An arginine on one of the target's helices marks this site, with the starting nanobody's framework and CDR2 gathered around it. The target is a Rho termination factor N-terminal domain-containing protein.

Target sequence: MSKDLSDSRNRKRLKKSSFALPEQEKYPIPDIEHARNALARVAQHGSEAEKQKVRAAVEKKYPSLKKDD

Starting nanobody: QVQLQESGGGLVQAGGSLRLSCAASGRASFAKIRGWYRQAPGKEREFVATIGKQGNPDYADSVKGRFTISRDNAKNTVYLQMNSLKPEDTAVYYCAAFNMRKFPPSSEPEIKFYWGQGTQVTVSS

The predicted pose of the binder on its target:
């Protein structure tokens, strides 16, 4: 049965694409609620480079958050 | 000097209500987005609610219909009305004030969060 390998690969890609830092699989942003969590977490724990990347990914995926500024 | 000051936490029975308040001062009072996050023991700090400069709220799914965020711009204060409290709502609740972008000519980071000291909410069963 090969379905598990195919499903694992599909699940891994979906999980990676749901992260603001996909290669590191850090800061999941599958919806706006998680995007709010990611912004708070990166502000508390992230480097300046990570903050810039996470903000950019969040604003690209959820443009409506730009209106909060 | 404390820039965000929470109040209103405490011990409450399941099904009860609490109202949290958070007054902003200093640089935190100029942040455009206000919110509440919470942290239970052994867990990451997680989003509860935010309210933007236009007054539009967002809520975590787990609190929708039970919690209401509001703000009073004249008092620089944000509120969280918590109804129908459950034991899983037990956490330290942190007030947040933040901007998505720095203002020129600031050297501050791209994302700047101001946090309160936190107020404990304990919901007994």
């Amino acid at each position: 049965m090969s379905k598990d390998l195919s499903d694992s690969r599909n699940r891994k890609r979906l999980k990676k694409s749901s992260f603001a830092l996909p290669e590191q699989e850090k800061y999941p942003i599958p919806d706006i609620e998680h995007a709010r969590n990611a912004l708070a977490r990166v502000a508390q724990h992230g480097s300046e480079a990570e903050k810039q990347k996470v903000r950019a990914a969040v604003e690209k995926k959820y443009p409506s958050l730009k209106k909060d500024d | 000097q404390v820039q965000l000051q929470e109040s209103g936490g405490g011990l409450v029975q399941a099904g009860g209500s609490l109202r949290l308040s958070c007054a902003a001062s200093g640089r935190a009072s100029f942040a455009k987005i206000r919110g509440w996050y919470r942290q239970a023991p052994g867990k990451e700090r997680e989003f509860v609610a935010t309210i933007g400069k236009q007054g539009n709220p967002d809520y975590a799914d787990s609190v929708k219909g039970r919690f209401t965020i509001s703000r009073d711009n004249a008092k620089n204060t944000v509120y969280l009305q918590m109804n129908s409290l459950k034991p899983e709502d037990t956490a330290v609740y942190y007030c947040a004030a933040f901007n998505m972008r720095k203002f020129p000519p600031s050297s501050e980071p791209e994302i700047k969060f101001y946090w309160g000291q936190g107020t404990q909410v304990t919901v007994s069963s």

All structures and outcomes here are computed, and none has been checked by experiment. Numbering runs sequentially along each chain and follows no antibody scheme.

That arginine, Arg36, forms a salt bridge with binder Asp58 and lies against binder Tyr37, Phe47 and Thr50. CDR3 covers the target's Leu39, Ala40 and Ala43 and reaches Arg55 and Glu59, while CDR1 meets the acidic chain end, Asp68 and Asp69. Each trial mutates the working design, the best nanobody so far, so mutated residues always belong to the binder.

Trial 1 is K32R+K53Q+N99D+E110Y. Lys32 rests on target Asp69, which Lys53 and Asn99 graze, and Glu110 lies against target Gln52 while pairing with Arg55. The variant ranks far lower than the starting design and cannot be placed reliably on the target. Removing a positive charge and adding a negative one near the acidic chain end may be part of the cost.

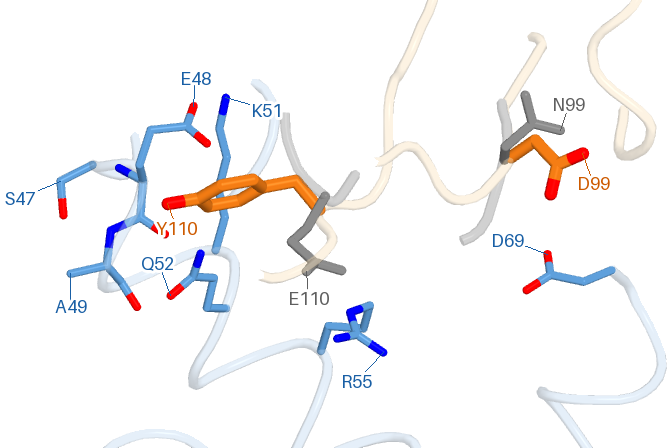
E110Y and N99D laid onto the earlier pose near target Gln52, Arg55 and Asp69, with old side chains gray, new ones orange and target residues blue. The close-ups each come from a single predicted structure, whose polar contacts are dashed; a bond that most other predictions lack is treated as absent in the text.

Trial 2 makes K53R+M100T+R101V. Lys53 skims target Asp68 and Asp69, Met100 nestles against Leu39, Glu59 and Asp69, and Arg101 forms a salt bridge with Glu59. The set is predicted to impair binding severely. No dependable pose emerges, but short, branched side chains plausibly cannot reach what methionine and arginine do.

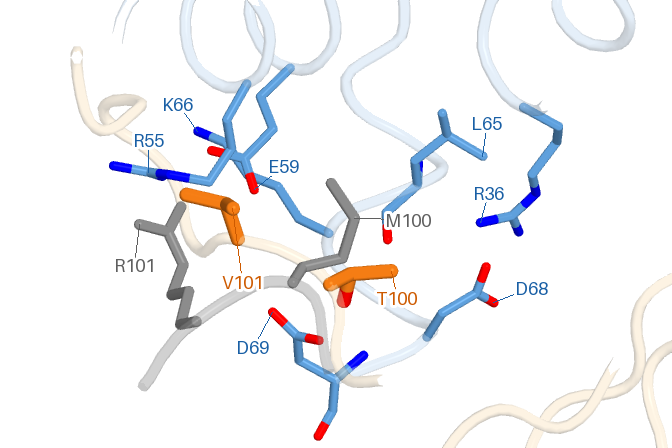
M100T and R101V overlaid on the earlier pose, with target Arg55, Glu59, Leu65 and Asp69.

Trial 3 combines G52P+D58E+F113Y. Gly52 lightly touches target Asp68, Asp58 pairs with Arg36, and Phe113 covers Leu39, Ala40 and Ala43. This variant is expected to be a weaker binder. Its contacts are uncertain, though even conservative changes can matter: a longer acid may misalign a salt bridge, and a hydroxyl may sit poorly on a nonpolar patch.

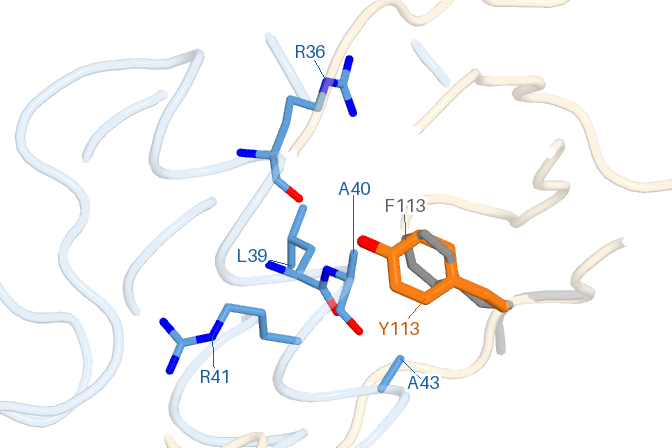
F113Y laid onto the earlier pose beside target Leu39, Ala40 and Ala43.

Trial 4 introduces I33F+Q54R+M100Y+I111T. Ile33 leans on target Asp68, Gln54 has no steady partner, Met100 touches Leu39 and Glu59, and Ile111 lies against Ala43, Lys51 and Arg55. The result ranks much lower, with no trustworthy pose. One possibility is that hydroxyl groups at 100 and 111 suit the hydrocarbon parts of this surface poorly.

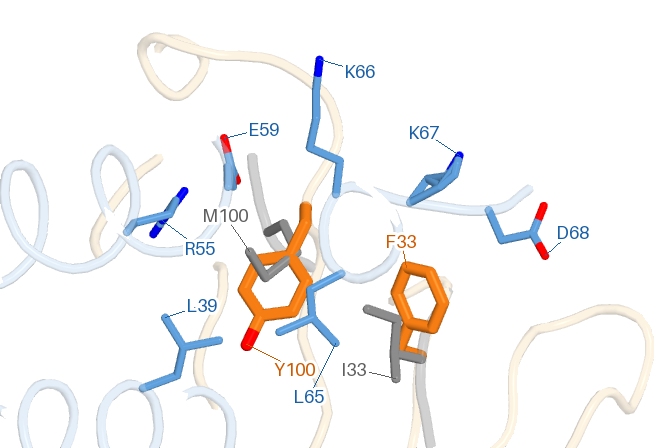
M100Y and I33F with target Leu39, Glu59, Leu65 and Asp68.

In trial 5, T50D+R101K+F113L alters the threonine hydrogen-bonded to target Arg36, the arginine paired with Glu59 and the ring over Ala40. A much weaker binder is expected, and its placement is unresolved. An aspartate near Arg36 looks attractive, but it might repel the binder's own Asp58, while leucine offers the nonpolar patch less surface.

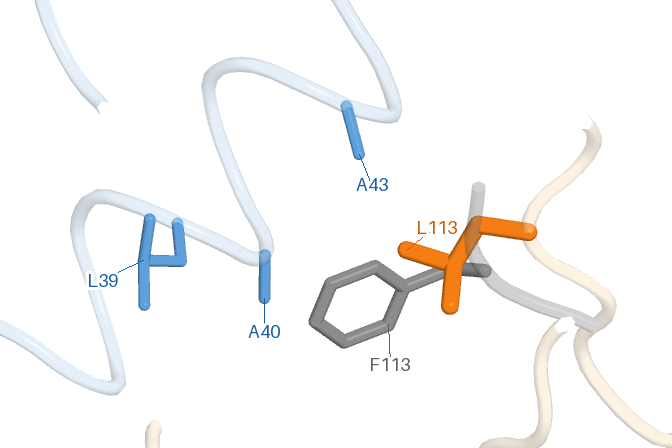
F113L superimposed on the earlier pose, facing target Leu39, Ala40 and Ala43.

Trial 6 tests K53R+R101S+P109D+F113Y. Lys53 brushes the target's chain end and Pro109 brushes its Glu48 and Lys51, while Arg101 pairs with Glu59 and Phe113 covers the nonpolar patch. These mutations are predicted to impair binding greatly. Without a reliable pose the cause is open, though serine cannot keep the salt bridge and losing proline may loosen CDR3.

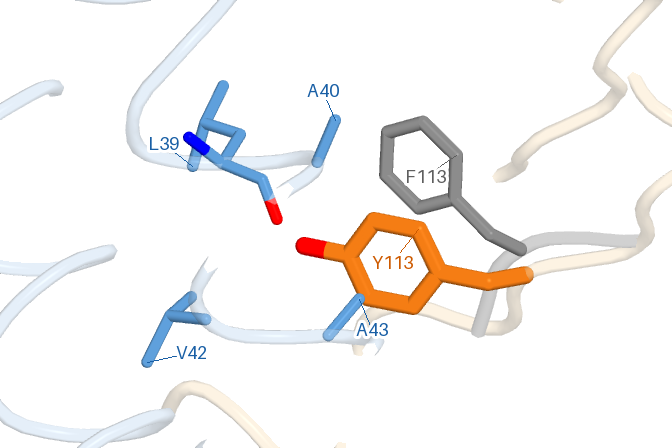
F113Y placed on the earlier pose with target Leu39, Ala40, Val42 and Ala43.

Trial 7 is K32H+K53R+Y59G+F98L. Lys32 rests on target Asp69, Lys53 and Phe98 only graze the chain end and Arg36 respectively, and Tyr59 makes no lasting contact. The variant ranks far lower and has no well-defined pose. The old contacts hardly explain so large a drop; perhaps the two aromatic residues support the nanobody's own structure.

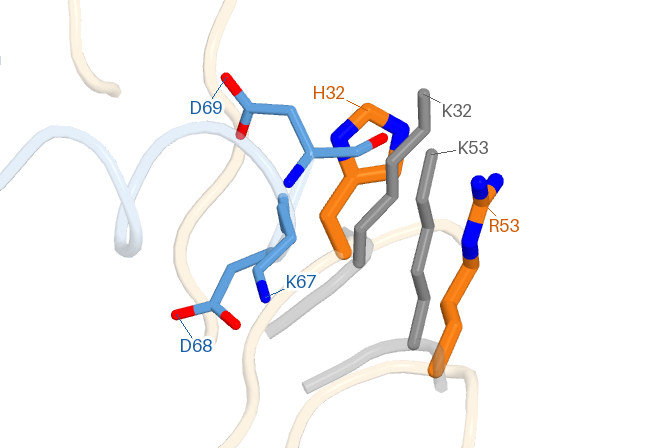
K32H and K53R laid onto the earlier pose near target Lys67, Asp68 and Asp69.

Trial 8 stays within CDR3, with M100V+R101G+P109S+E110F. Met100 and Arg101 both meet target Glu59, Pro109 skims Lys51, and Glu110 engages Gln52 and Arg55. This is expected to be a far weaker binder. Its new contacts cannot be read with confidence, but a shorter side chain at 100 and a more flexible loop are reasonable suspects.

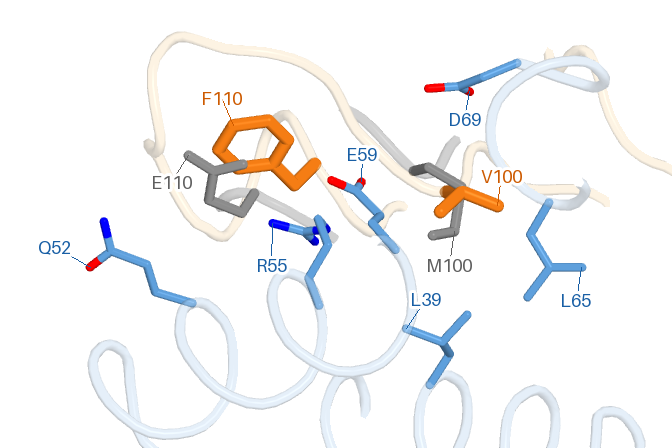
M100V and E110F with target Leu39, Gln52, Arg55 and Glu59.

Trial 9 brings together K53R+M100V+F113Y, changing the lysine beside the target's chain end and two residues that share its Leu39. The combination is predicted to impair binding, and the pose is again uncertain. Poorer packing around Leu39 would fit, although no mutation is tested alone.

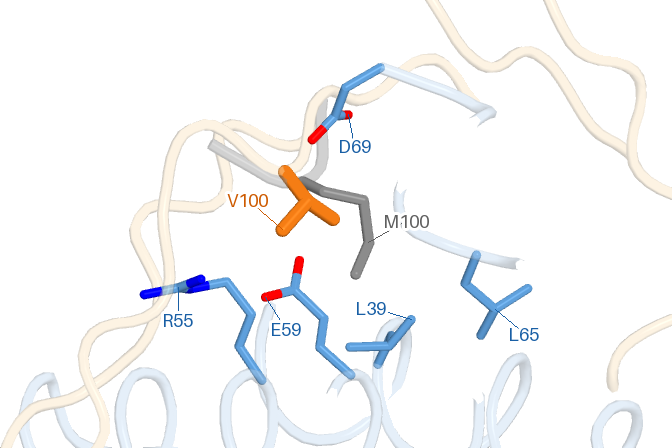
M100V overlaid on the earlier pose among target Leu39, Glu59 and Leu65.

Trial 10 makes K53T+F98W+R101W+F113D. Lys53 and Phe98 touch the target lightly, whereas Arg101 pairs with its Glu59 and Phe113 lies across Leu39, Ala40 and Ala43. The variant ranks much lower and finds no convincing placement. Burying an aspartate against nonpolar residues is probably costly, and the tryptophans may crowd the loop.

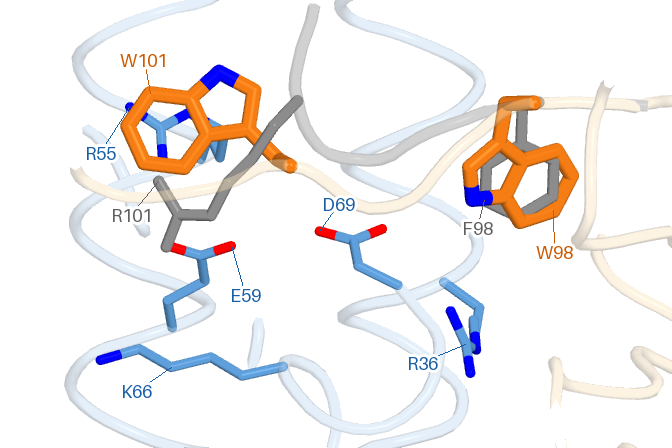
R101W and F98W laid onto the earlier pose with target Arg36, Arg55 and Glu59.

Trial 11 applies G52R+Q54F+M100V+I111E. Gly52 grazes target Asp68, Gln54 has no regular contact, Met100 reaches Leu39 and Glu59, and Ile111 rests on Ala43, Lys51 and Arg55. A far weaker binder is expected, with no reliable pose. Glutamate might seem suited to Lys51 and Arg55, but their long hydrocarbon stems may prefer a nonpolar neighbor.

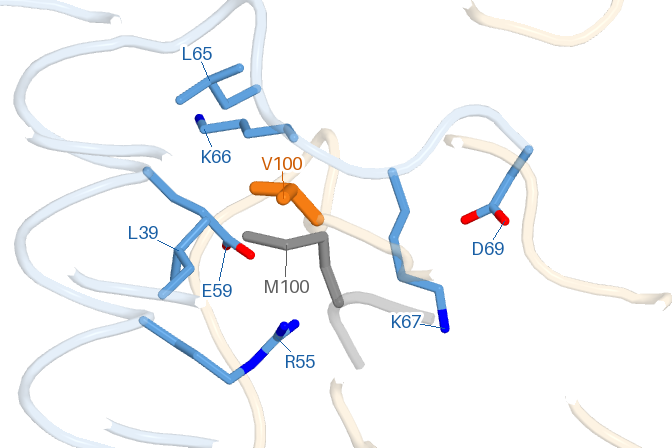
M100V with target Leu39, Arg55, Glu59 and Leu65.

Trial 12 combines Q54K+F98Y+I111F+K112E. Ile111 sits against target Ala43, Lys51 and Arg55, Phe98 brushes Arg36, and Gln54 and Lys112 have no steady partners. The set is predicted to improve binding, and all four mutations enter the working design.

Phe111 now lies on target Leu39 and Arg55, Tyr98 skims Arg36 and Leu39, and Lys54 and Glu112 make no stable contact. Elsewhere, binder Lys53 gains a backbone-to-backbone hydrogen bond with target Asp68, and binder Arg45 and Asp58 settle against Gln44 and Arg36 respectively. Binder Ala60 leaves target Glu33, and Glu110 loses its salt bridge to Arg55. The ring at 111 may extend the nonpolar packing, but the gain belongs to the whole set.

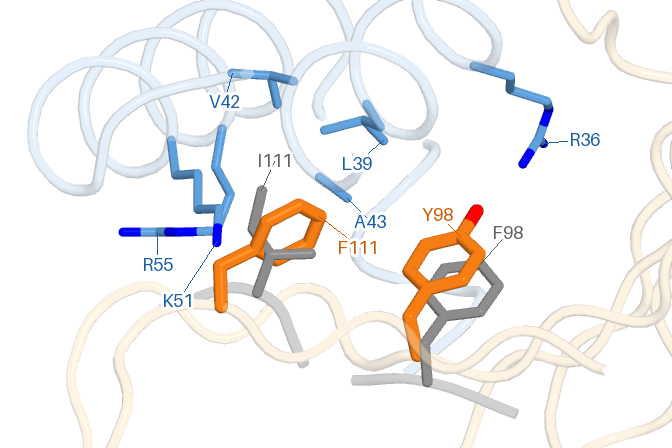
I111F and F98Y with target Arg36, Leu39, Ala43 and Arg55.

Trial 13 tests K53R+M100F+E110P. In the working design, Lys53 bonds to the backbone of target Asp68, Met100 touches Leu39, Glu59 and Leu65, and Glu110 hydrogen-bonds to Gln52 close to the like-charged Glu48. The variant is expected to be a stronger binder and becomes the working design.

Phe100 keeps the methionine's partners, including a backbone hydrogen bond to target Asp69, and adds Arg55, Val58 and Lys66. Arg53 retains the bond to Asp68, rests on Asp69 and hydrogen-bonds to its backbone. Pro110 still touches Gln52, while binder Tyr37 no longer packs against Arg36. The ring probably fills its hollow more fully, and proline may relieve repulsion from Glu48. K53R also appears in several lower-ranking variants, so it is no guarantee of a gain.

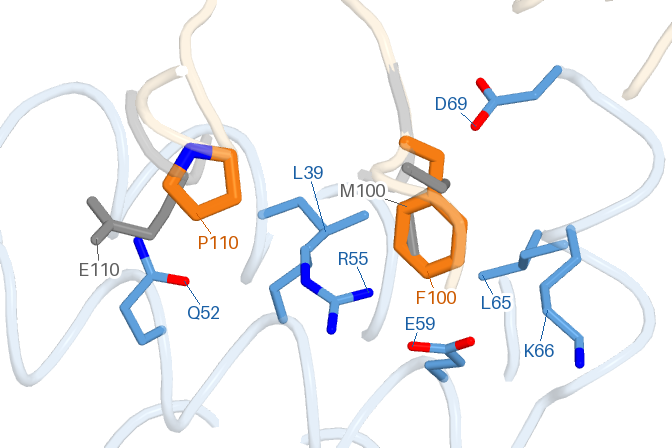
M100F and E110P with target Leu39, Gln52, Arg55, Glu59 and Leu65.

Trial 14 is K32Y+R101S+K102G+F113Y. Lys32 leans on target Asp69, Arg101 now bonds through its backbone to Arg55, Lys102 has no steady contact, and Phe113 covers the nonpolar patch. The variant ranks far below the working design and cannot be positioned with confidence. An unwelcome hydroxyl at 113 again fits, as does a loop loosened by glycine.

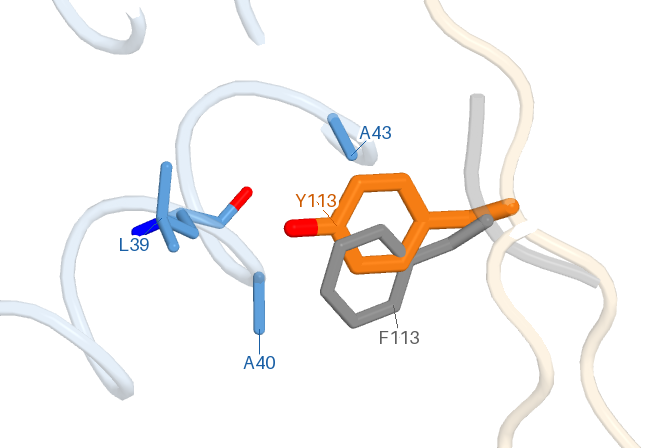
F113Y set onto the earlier pose over target Leu39, Ala40 and Ala43.

Trial 15 makes F100V+K102G+F111G. Phe100 occupies the hollow lined by target Leu39, Val58 and Leu65, Phe111 at this stage spans Leu39, Ala43, Lys51 and Arg55, and Lys102 has no partner. These mutations are predicted to impair binding sharply.

Val100 retains only Leu65 and the backbone bond to Asp69, and Gly111 scarcely reaches Arg55. Gly102 makes no steady contact, and binder Arg53 loses its hold on Asp69. The loss of both rings around Leu39 is the likeliest cause, though their shares cannot be separated.

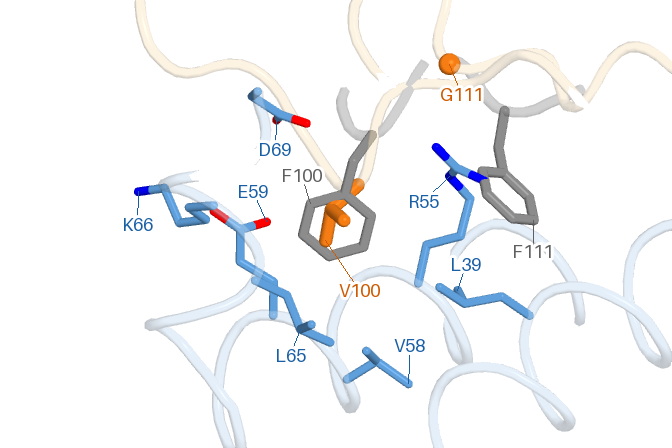
F100V and F111G with target Leu39, Arg55, Val58 and Leu65.

Trial 16 introduces G52N+K102G+S106P+S107P. Gly52 just touches target Asp68, and the three CDR3 residues have no consistent contact. The variant ranks far lower.

Asn52 presses on Asp68, Gly102 grazes Arg55, the prolines find no partner, and binder Arg101 regains its salt bridge with Glu59. However, Arg53 loses its hydrogen bonds and packing at the target's chain end. A side chain at 52 may displace that end, or the CDR3 changes may distort the loop.

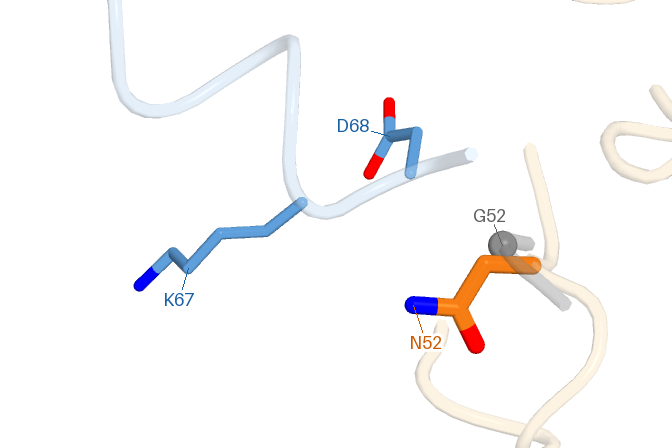
G52N beside target Lys67 and Asp68.

The best design overall is that of trial 13, carrying K53R+Q54K+F98Y+M100F+E110P+I111F+K112E. It ranks far higher than the start, and its interface is predicted with moderate confidence.

Final nanobody: QVQLQESGGGLVQAGGSLRLSCAASGRASFAKIRGWYRQAPGKEREFVATIGRKGNPDYADSVKGRFTISRDNAKNTVYLQMNSLKPEDTAVYYCAAYNFRKFPPSSEPPFEFYWGQGTQVTVSS

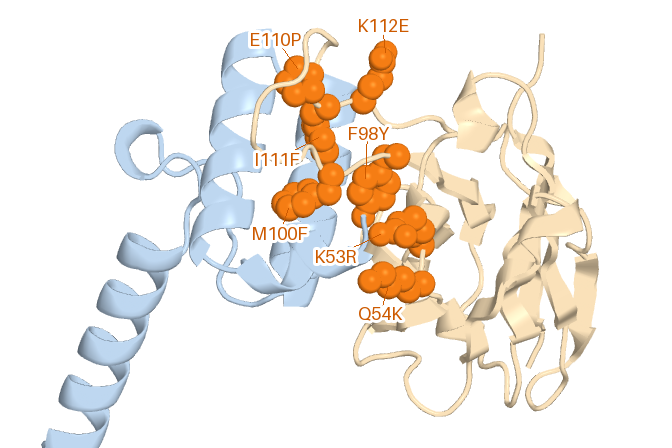
The whole final complex, with the target pale blue, the binder pale orange and side chains that differ from the start as orange spheres.

The predictions favor a binder that surrounds target Leu39 with nonpolar rings: Phe100 reaching toward Val58 and Leu65, Phe111 along Ala43, Lys51 and Arg55, and Phe113 over Ala40 and Ala43. They favor keeping binder Asp58 paired with target Arg36, supported by Tyr37, Phe47 and Thr50, with Trp115 on Ala40 and Gln44. At the target's acidic end, the preferred arrangement has binder Lys32 and Ile33 for packing, Arg53 for hydrogen bonds and a glycine at 52. Position 110 needs no charge, since proline serves against target Gln52.

The predictions disfavor sets that put small or polar side chains at 100 or 111, tyrosine at 100 included, as well as those that replace Phe113, Arg101, Gly52 or Lys32, or add glycine to CDR3. Because every trial changes several residues, these are patterns across combinations, and the effect of any single mutation remains an inference.